Designing a minibinder for DNA polymerase III subunit chi

Let's begin with a tryptophan. It sits on a helix of our target, DNA polymerase III subunit chi from a Syntrophobacteraceae bacterium, and offers a broad aromatic surface to a 94-residue minibinder. Every structure and binding outcome here is a computational prediction, not an experimental measurement.

Here is the target: MTTTLLFIETRSADKRMVLCQQVERFYEKGQRVLVVTDSTLAAQHLDLMLWTFSQPSFIPHRVVAASLDTPLVEPVIVVPSPLVIHGYEVLVADSRVTLDFLQHFSTAVLFVLTDDPNQRQDSRLLWQGARDRGLALQHIPYSPGNSPRSS

Here is the starting binder: SDEEFEAKLKEAGIDPEDYDNLSDEKKEAIEKVLDPLFGGDPNSEEAVEVMLDFLVKFFGMKPGSKRYEDLKRFLRQPYTYEVYFYFLRKLVSQ

Here is the predicted structure of the unmutated complex.
Amino acid sequence: MTTTLLFIETRSADKRMVLCQQVERFYEKGQRVLVVTDSTLAAQHLDLMLWTFSQPSFIPHRVVAASLDTPLVEPVIVVPSPLVIHGYEVLVADSRVTLDFLQHFSTAVLFVLTDDPNQRQDSRLLWQGARDRGLALQHIPYSPGNSPRSS
Amino acid sequence: SDEEFEAKLKEAGIDPEDYDNLSDEKKEAIEKVLDPLFGGDPNSEEAVEVMLDFLVKFFGMKPGSKRYEDLKRFLRQPYTYEVYFYFLRKLVSQ
């Protein structure tokens, strides 16, 4: 019922690497992940990164531009706009999202860019709105060494 | 022919000189993956098994793991053949 929001601090240059690491962590837990972006170009960039961001990455994923009637085989999808596609319980947001959109998910991963004052302010407003709605919130401080370990 | 194979390498985004500098083992594996992509069914069970064996051998993928089984299903989809080129290029750049 209640969406859990994870606000992860990162720098602009590191955001997409940290994003891929979060996708991998939820995928490894057996959860299905939707990555939302704000453009076709952003979606294409993340598509490439998810194949190659680490040596064992090879996480099966697909860019999906429109709602589909049939179930998707992919455990991870990337969308170029805020599309709700059922069967994906974890949101990882590359772009700004609304509270209404993120509440479609059990978990929503959001980034706070410590080097971008406007984006940081947008994150504060989103946090306050989520708090006003009684959503579960976690804040994760920036940690440069927080990468998944290879086995 | 050698000319046809070089054209396949170039279409996959692989510099033939980089390919020529690879070990015989890597060259054989790349050739085995490329053959079904340019004249066969790249999404056939046989082609997918070849690609998965490639990933097990060179990238440490574990047979039967979640990622292995998920990728097996994914590579059977008709829209996925270009992803093979990413895998091959990753080996060449090692």

That tryptophan is target W51. Next to it runs a loop carrying Q55, F58 and P60, and another target helix presents E24, Y27 and E28. The binder meets this surface mainly with helices 4, 5 and 6. Each trial makes one replacement in the best design so far and is judged against it.

Trial 1. V83S, in binder helix 6, is favored by the calculation and carried forward. Valine lies against target W51, and so does the smaller serine. Meanwhile, binder K90 gains a hydrogen bond to the W51 backbone. Perhaps removing the branched side chain lets the helix settle more comfortably against the tryptophan.

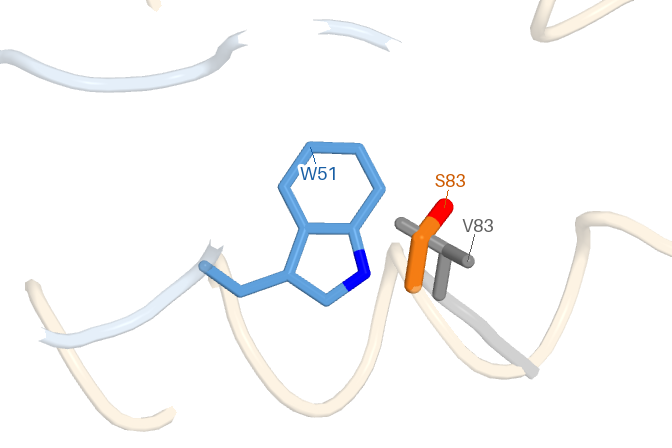
V83S beside target W51, with the old side chain in gray, the new one in orange and target residues in blue. The close-ups each come from a single predicted structure, whose polar contacts are dashed; the text goes by what most predictions agree on, which may be fewer bonds.

Trial 2. With L71M, in helix 5, the binder is predicted to bind more tightly, so we keep it. In the serine-bearing design, leucine reaches only target P60, whereas methionine touches W51, F58 and P60. Its longer, flexible chain seems well suited to the space among these rings.

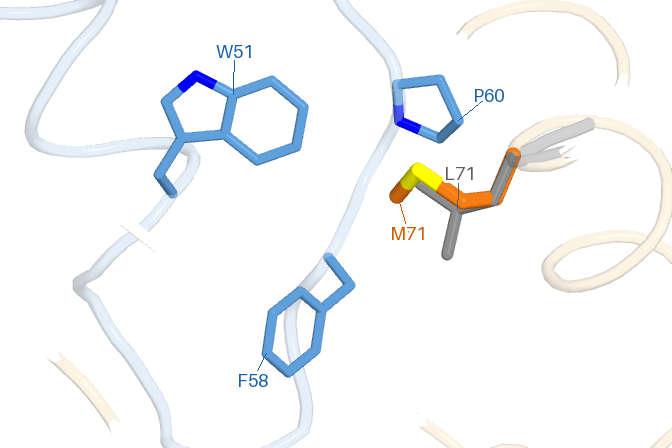
L71M with target W51, F58 and P60.

Trial 3. R73F, also in helix 5, is strongly disfavored by the calculation and is dropped. Arginine only grazes target V73. Phenylalanine rests against it, but binder Q77 loses its own contact with that valine. The rigid ring may displace its neighbor, though this exchange hardly accounts for so large a penalty.

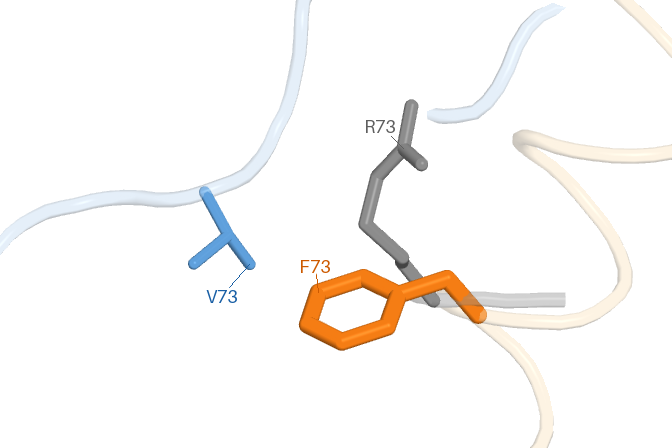
R73F next to target V73.

Trial 4. K66R, in helix 5, leaves predicted binding about the same, and lysine stays. Lysine touches target G30. Arginine does too, while also meeting Y27 and hydrogen bonding to the backbones of Y27 and Q31. Binder R67 and D70 gain contacts as well. A busier interface, we see, need not fare better.

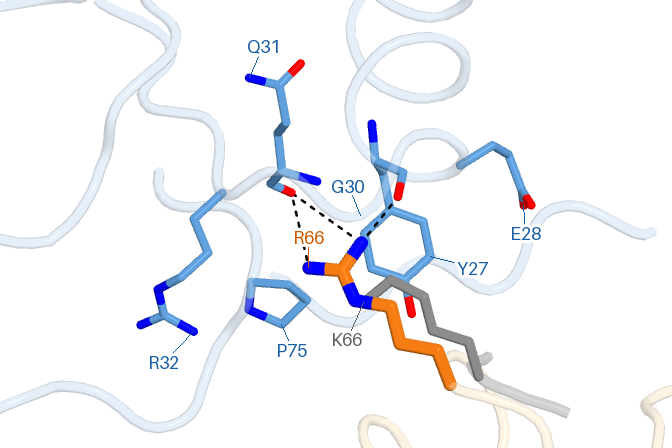
K66R among target Y27, E28, G30, Q31, R32 and P75.

Trial 5. The calculation favors Y86I, in helix 6, and it joins the best design so far. Tyrosine and isoleucine both lie against target L48 and W51, and binder D70 now also reaches target P75. A compact aliphatic group may fit this hydrophobic patch more easily than a large ring, although the unchanged partners leave that open.

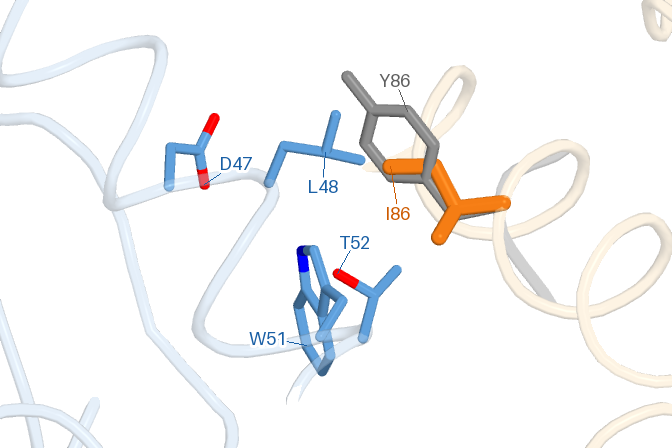
Y86I with target D47, L48, W51 and T52.

Trial 6. F54M, in helix 4, makes no appreciable difference to the prediction and is left behind. Neither side chain keeps a steady contact with the target, so the site probably has little stake in which of these hydrophobic residues sits here.

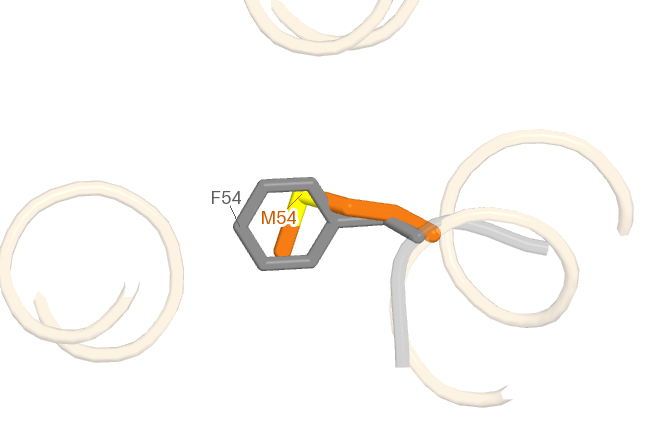
F54M, with no target residue near enough to draw.

Trial 7. For K8A, in helix 1, the calculation shows no real preference, and we retain lysine. The position is off the interface before and after, so removing its positive charge costs no target contact.

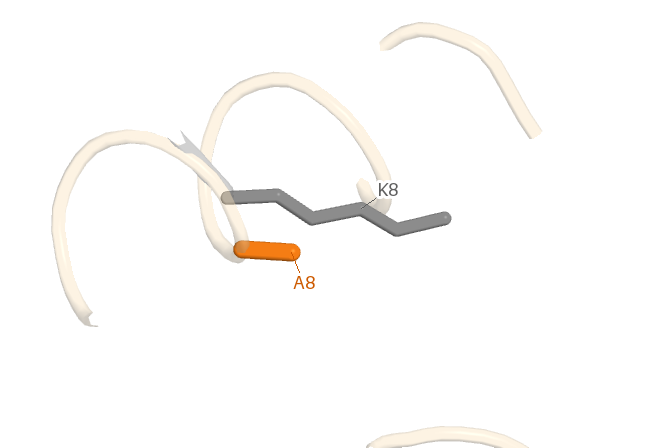
K8A, with the target too distant to appear.

Trial 8. A47G, in helix 4, is predicted to bind about as tightly as before and is not adopted. Neither residue engages the target. Glycine tends to loosen a helix, but no such cost shows in this outcome.

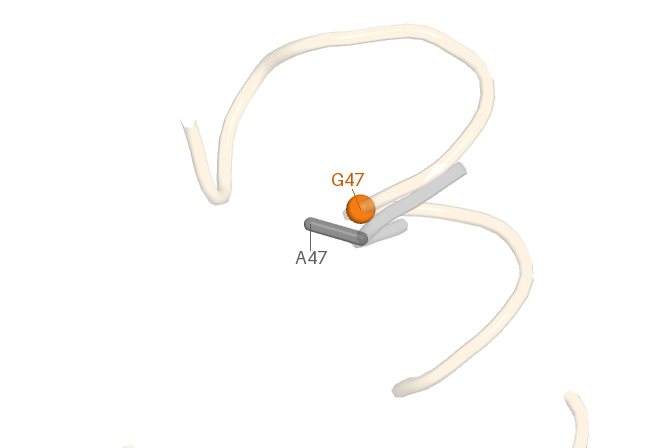
A47G, with no target residue in range.

Trial 9. K90R, in helix 6, is predicted to bind more weakly, so lysine remains. Lysine hydrogen bonds to the backbones of target W51, S54 and Q55 and leans against Q55 and F58. Arginine preserves all of this and also touches T52, so the contacts don't explain the decline. Possibly lysine's small ammonium tip suits this cluster of backbone groups better than a broad, flat guanidinium.

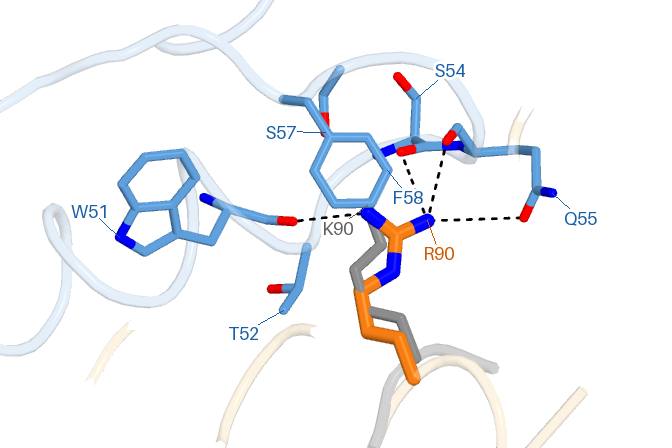
K90R amid target W51, T52, S54, Q55, S57 and F58.

Trial 10. The calculation disfavors Q77H, in the loop between helices 5 and 6, and we discard it. Histidine touches target V73 just as glutamine does. Elsewhere, binder F74 loses target E74, binder Y79 loses target R62, and binder R67 loses its hydrogen bond to the target S57 backbone. The stiffer side chain may disturb how the loop and its neighbors sit.

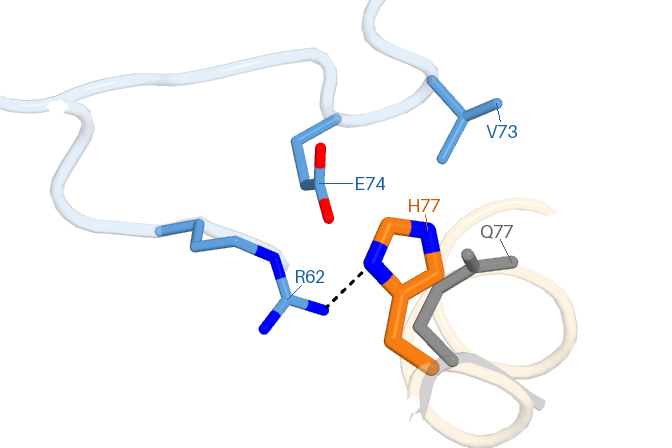
Q77H near target R62, V73 and E74.

Trial 11. M61F, in the loop after helix 4, gives weaker predicted binding and is set aside. Both residues meet target F58. With phenylalanine, binder K90 gains a hydrogen bond to the target S57 backbone, but binder F59 leaves Q55, and binder R67 loses its E24 salt bridge and its contact with Y27. Making room for the ring plausibly shifts these neighbors.

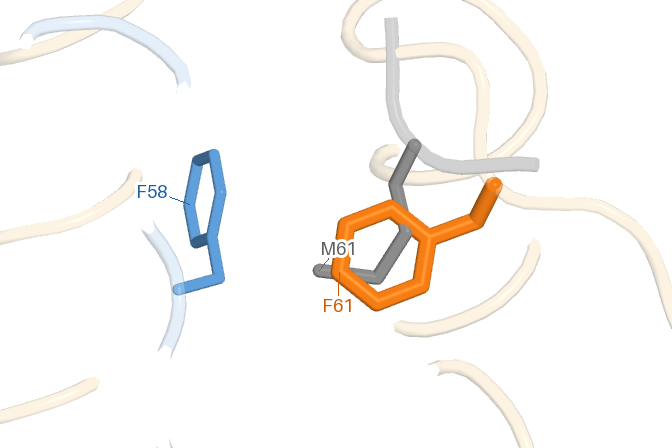
M61F against target F58.

Trial 12. F59L, in helix 4, is disfavored by the calculation, and phenylalanine stays. The ring spans target Q55 and F58, while leucine reaches only F58. Binder K66 also lets go of target G30, and binder D70 of P75. Hydrophobic character alone appears insufficient here, and the ring's breadth probably matters.

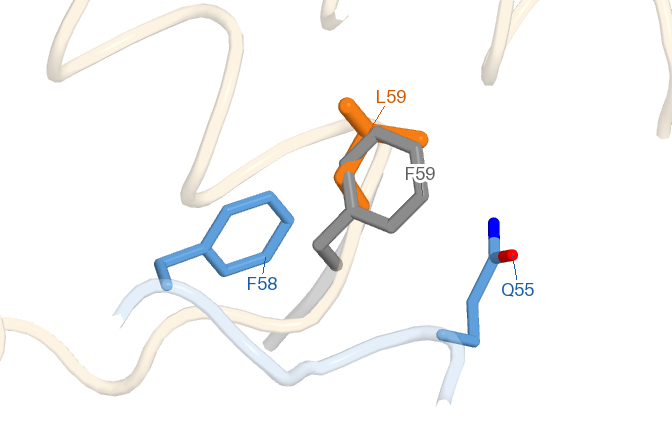
F59L with target Q55 and F58.

Trial 13. With D70L, in helix 5, the design is predicted to bind far more weakly, and we reject it. Aspartate hydrogen bonds to target Y27 and nestles against Y27, P60 and P75. Leucine cannot make that bond and lies against Y27 and E28 instead. Binder F74 picks up P75, but binder F59, K66 and R67 each lose a contact. The aspartate likely helps hold this helix in register.

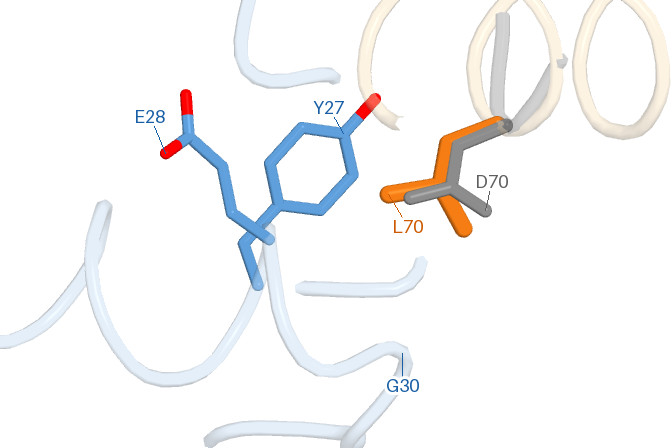
D70L with target Y27, E28 and G30, the old binder laid onto the new pose.

Trial 14. The calculation is essentially indifferent to F74Y, in helix 5, so we keep phenylalanine. Either ring contacts target W51, P60 and E74. Binder R67 loses its hydrogen bond to the target S57 backbone without evident cost. The added hydroxyl seems tolerated but finds no bonding partner on the target.

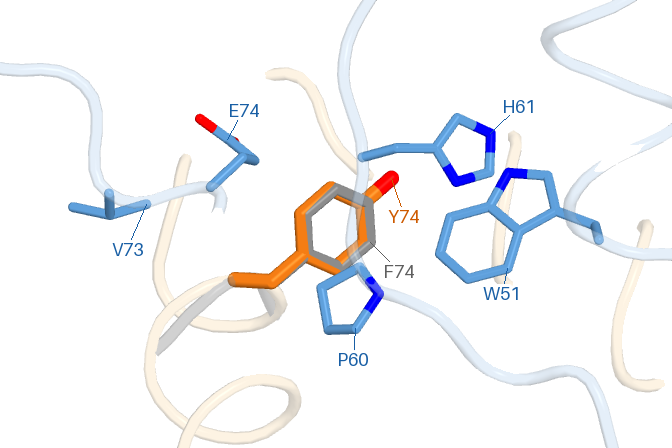
F74Y among target W51, P60, H61, V73 and E74.

Trial 15. F59E, in helix 4, is heavily disfavored by the calculation and goes no further. Glutamate still touches target F58 and trades the ring's contact with Q55 for a hydrogen bond. Yet binder M61 loses F58 and, as with leucine, the contacts to target G30 and P75 disappear. Losing the ring probably hurts in both cases, and a charge beside hydrophobic F58 may add to the cost.

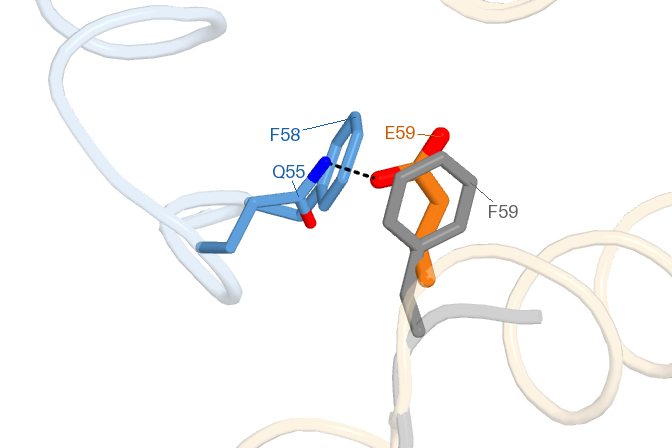
F59E beside target Q55 and F58.

Trial 16. Predicted binding holds roughly level with S93A, in helix 6, and serine is retained. Serine merely brushes target Q55, and alanine has no lasting contact. That fringe interaction appears to contribute little.

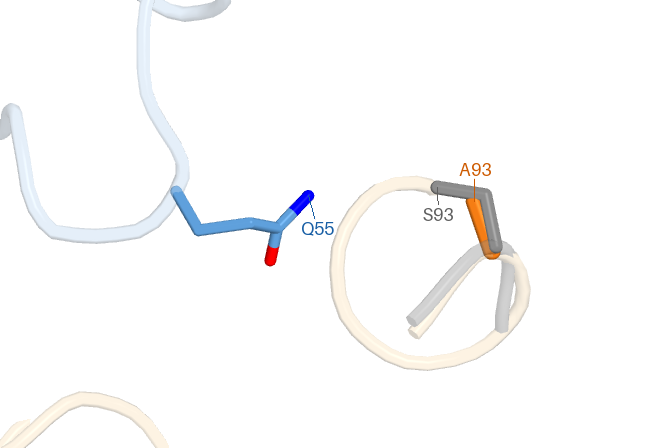
S93A near target Q55.

Trial 17. R73L, in helix 5, is neither favored nor disfavored by the calculation, so arginine stays. Leucine, like arginine, scarcely reaches target V73. Since the charge can go without penalty, the earlier trouble with phenylalanine more likely comes from the ring's size or shape.

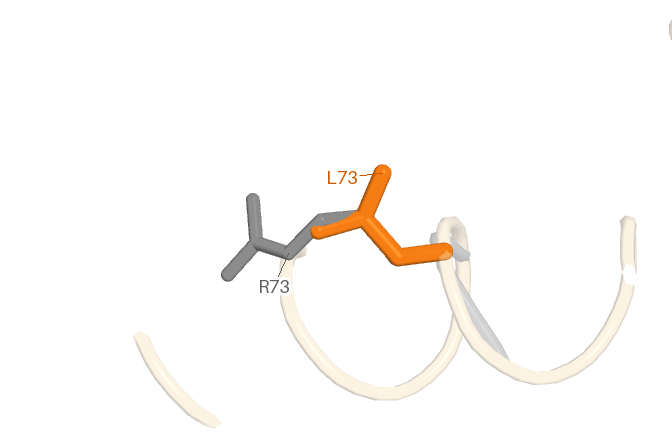
R73L, with no target residue close enough to show.

The best design overall carries V83S/L71M/Y86I. It is predicted to bind far more tightly than the starting binder, and its modelled interface is a confident one.

Here is its sequence: SDEEFEAKLKEAGIDPEDYDNLSDEKKEAIEKVLDPLFGGDPNSEEAVEVMLDFLVKFFGMKPGSKRYEDMKRFLRQPYTYESYFIFLRKLVSQ

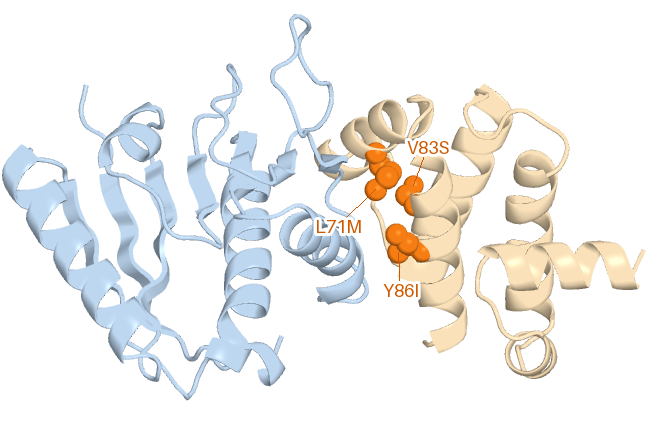
The whole final complex, with the target in pale blue, the binder in pale orange and the side chains that differ from the start as orange spheres.

So what does this target want? The predictions favor a well-fitted cover over its W51, F58 and P60. On the binder, that means flexible methionine at 71, small serine at 83, compact isoleucine at 86, and phenylalanine or tyrosine at 74. Target F58 is best served by phenylalanine at binder position 59 and methionine at 61. Binder L55, Y79 and F87 also line the interface, but no trial tests them.

Around that center, the predictions favor particular polar partners: aspartate at binder position 70 for target Y27, lysine at 90 for the backbone around W51 and Q55, and glutamine at 77 beside target V73. Binder R67 forms salt bridges with target E24 and E28, though it too is never replaced.

The calculation argues against phenylalanine at binder positions 61 and 73, histidine at 77, arginine at 90, leucine at 70, and leucine or glutamate at 59. The replacements tried at 8, 47, 54, 66 and 93 matter little. Above all, judge a side chain together with its neighbors, because a new contact can come at the expense of those already in place.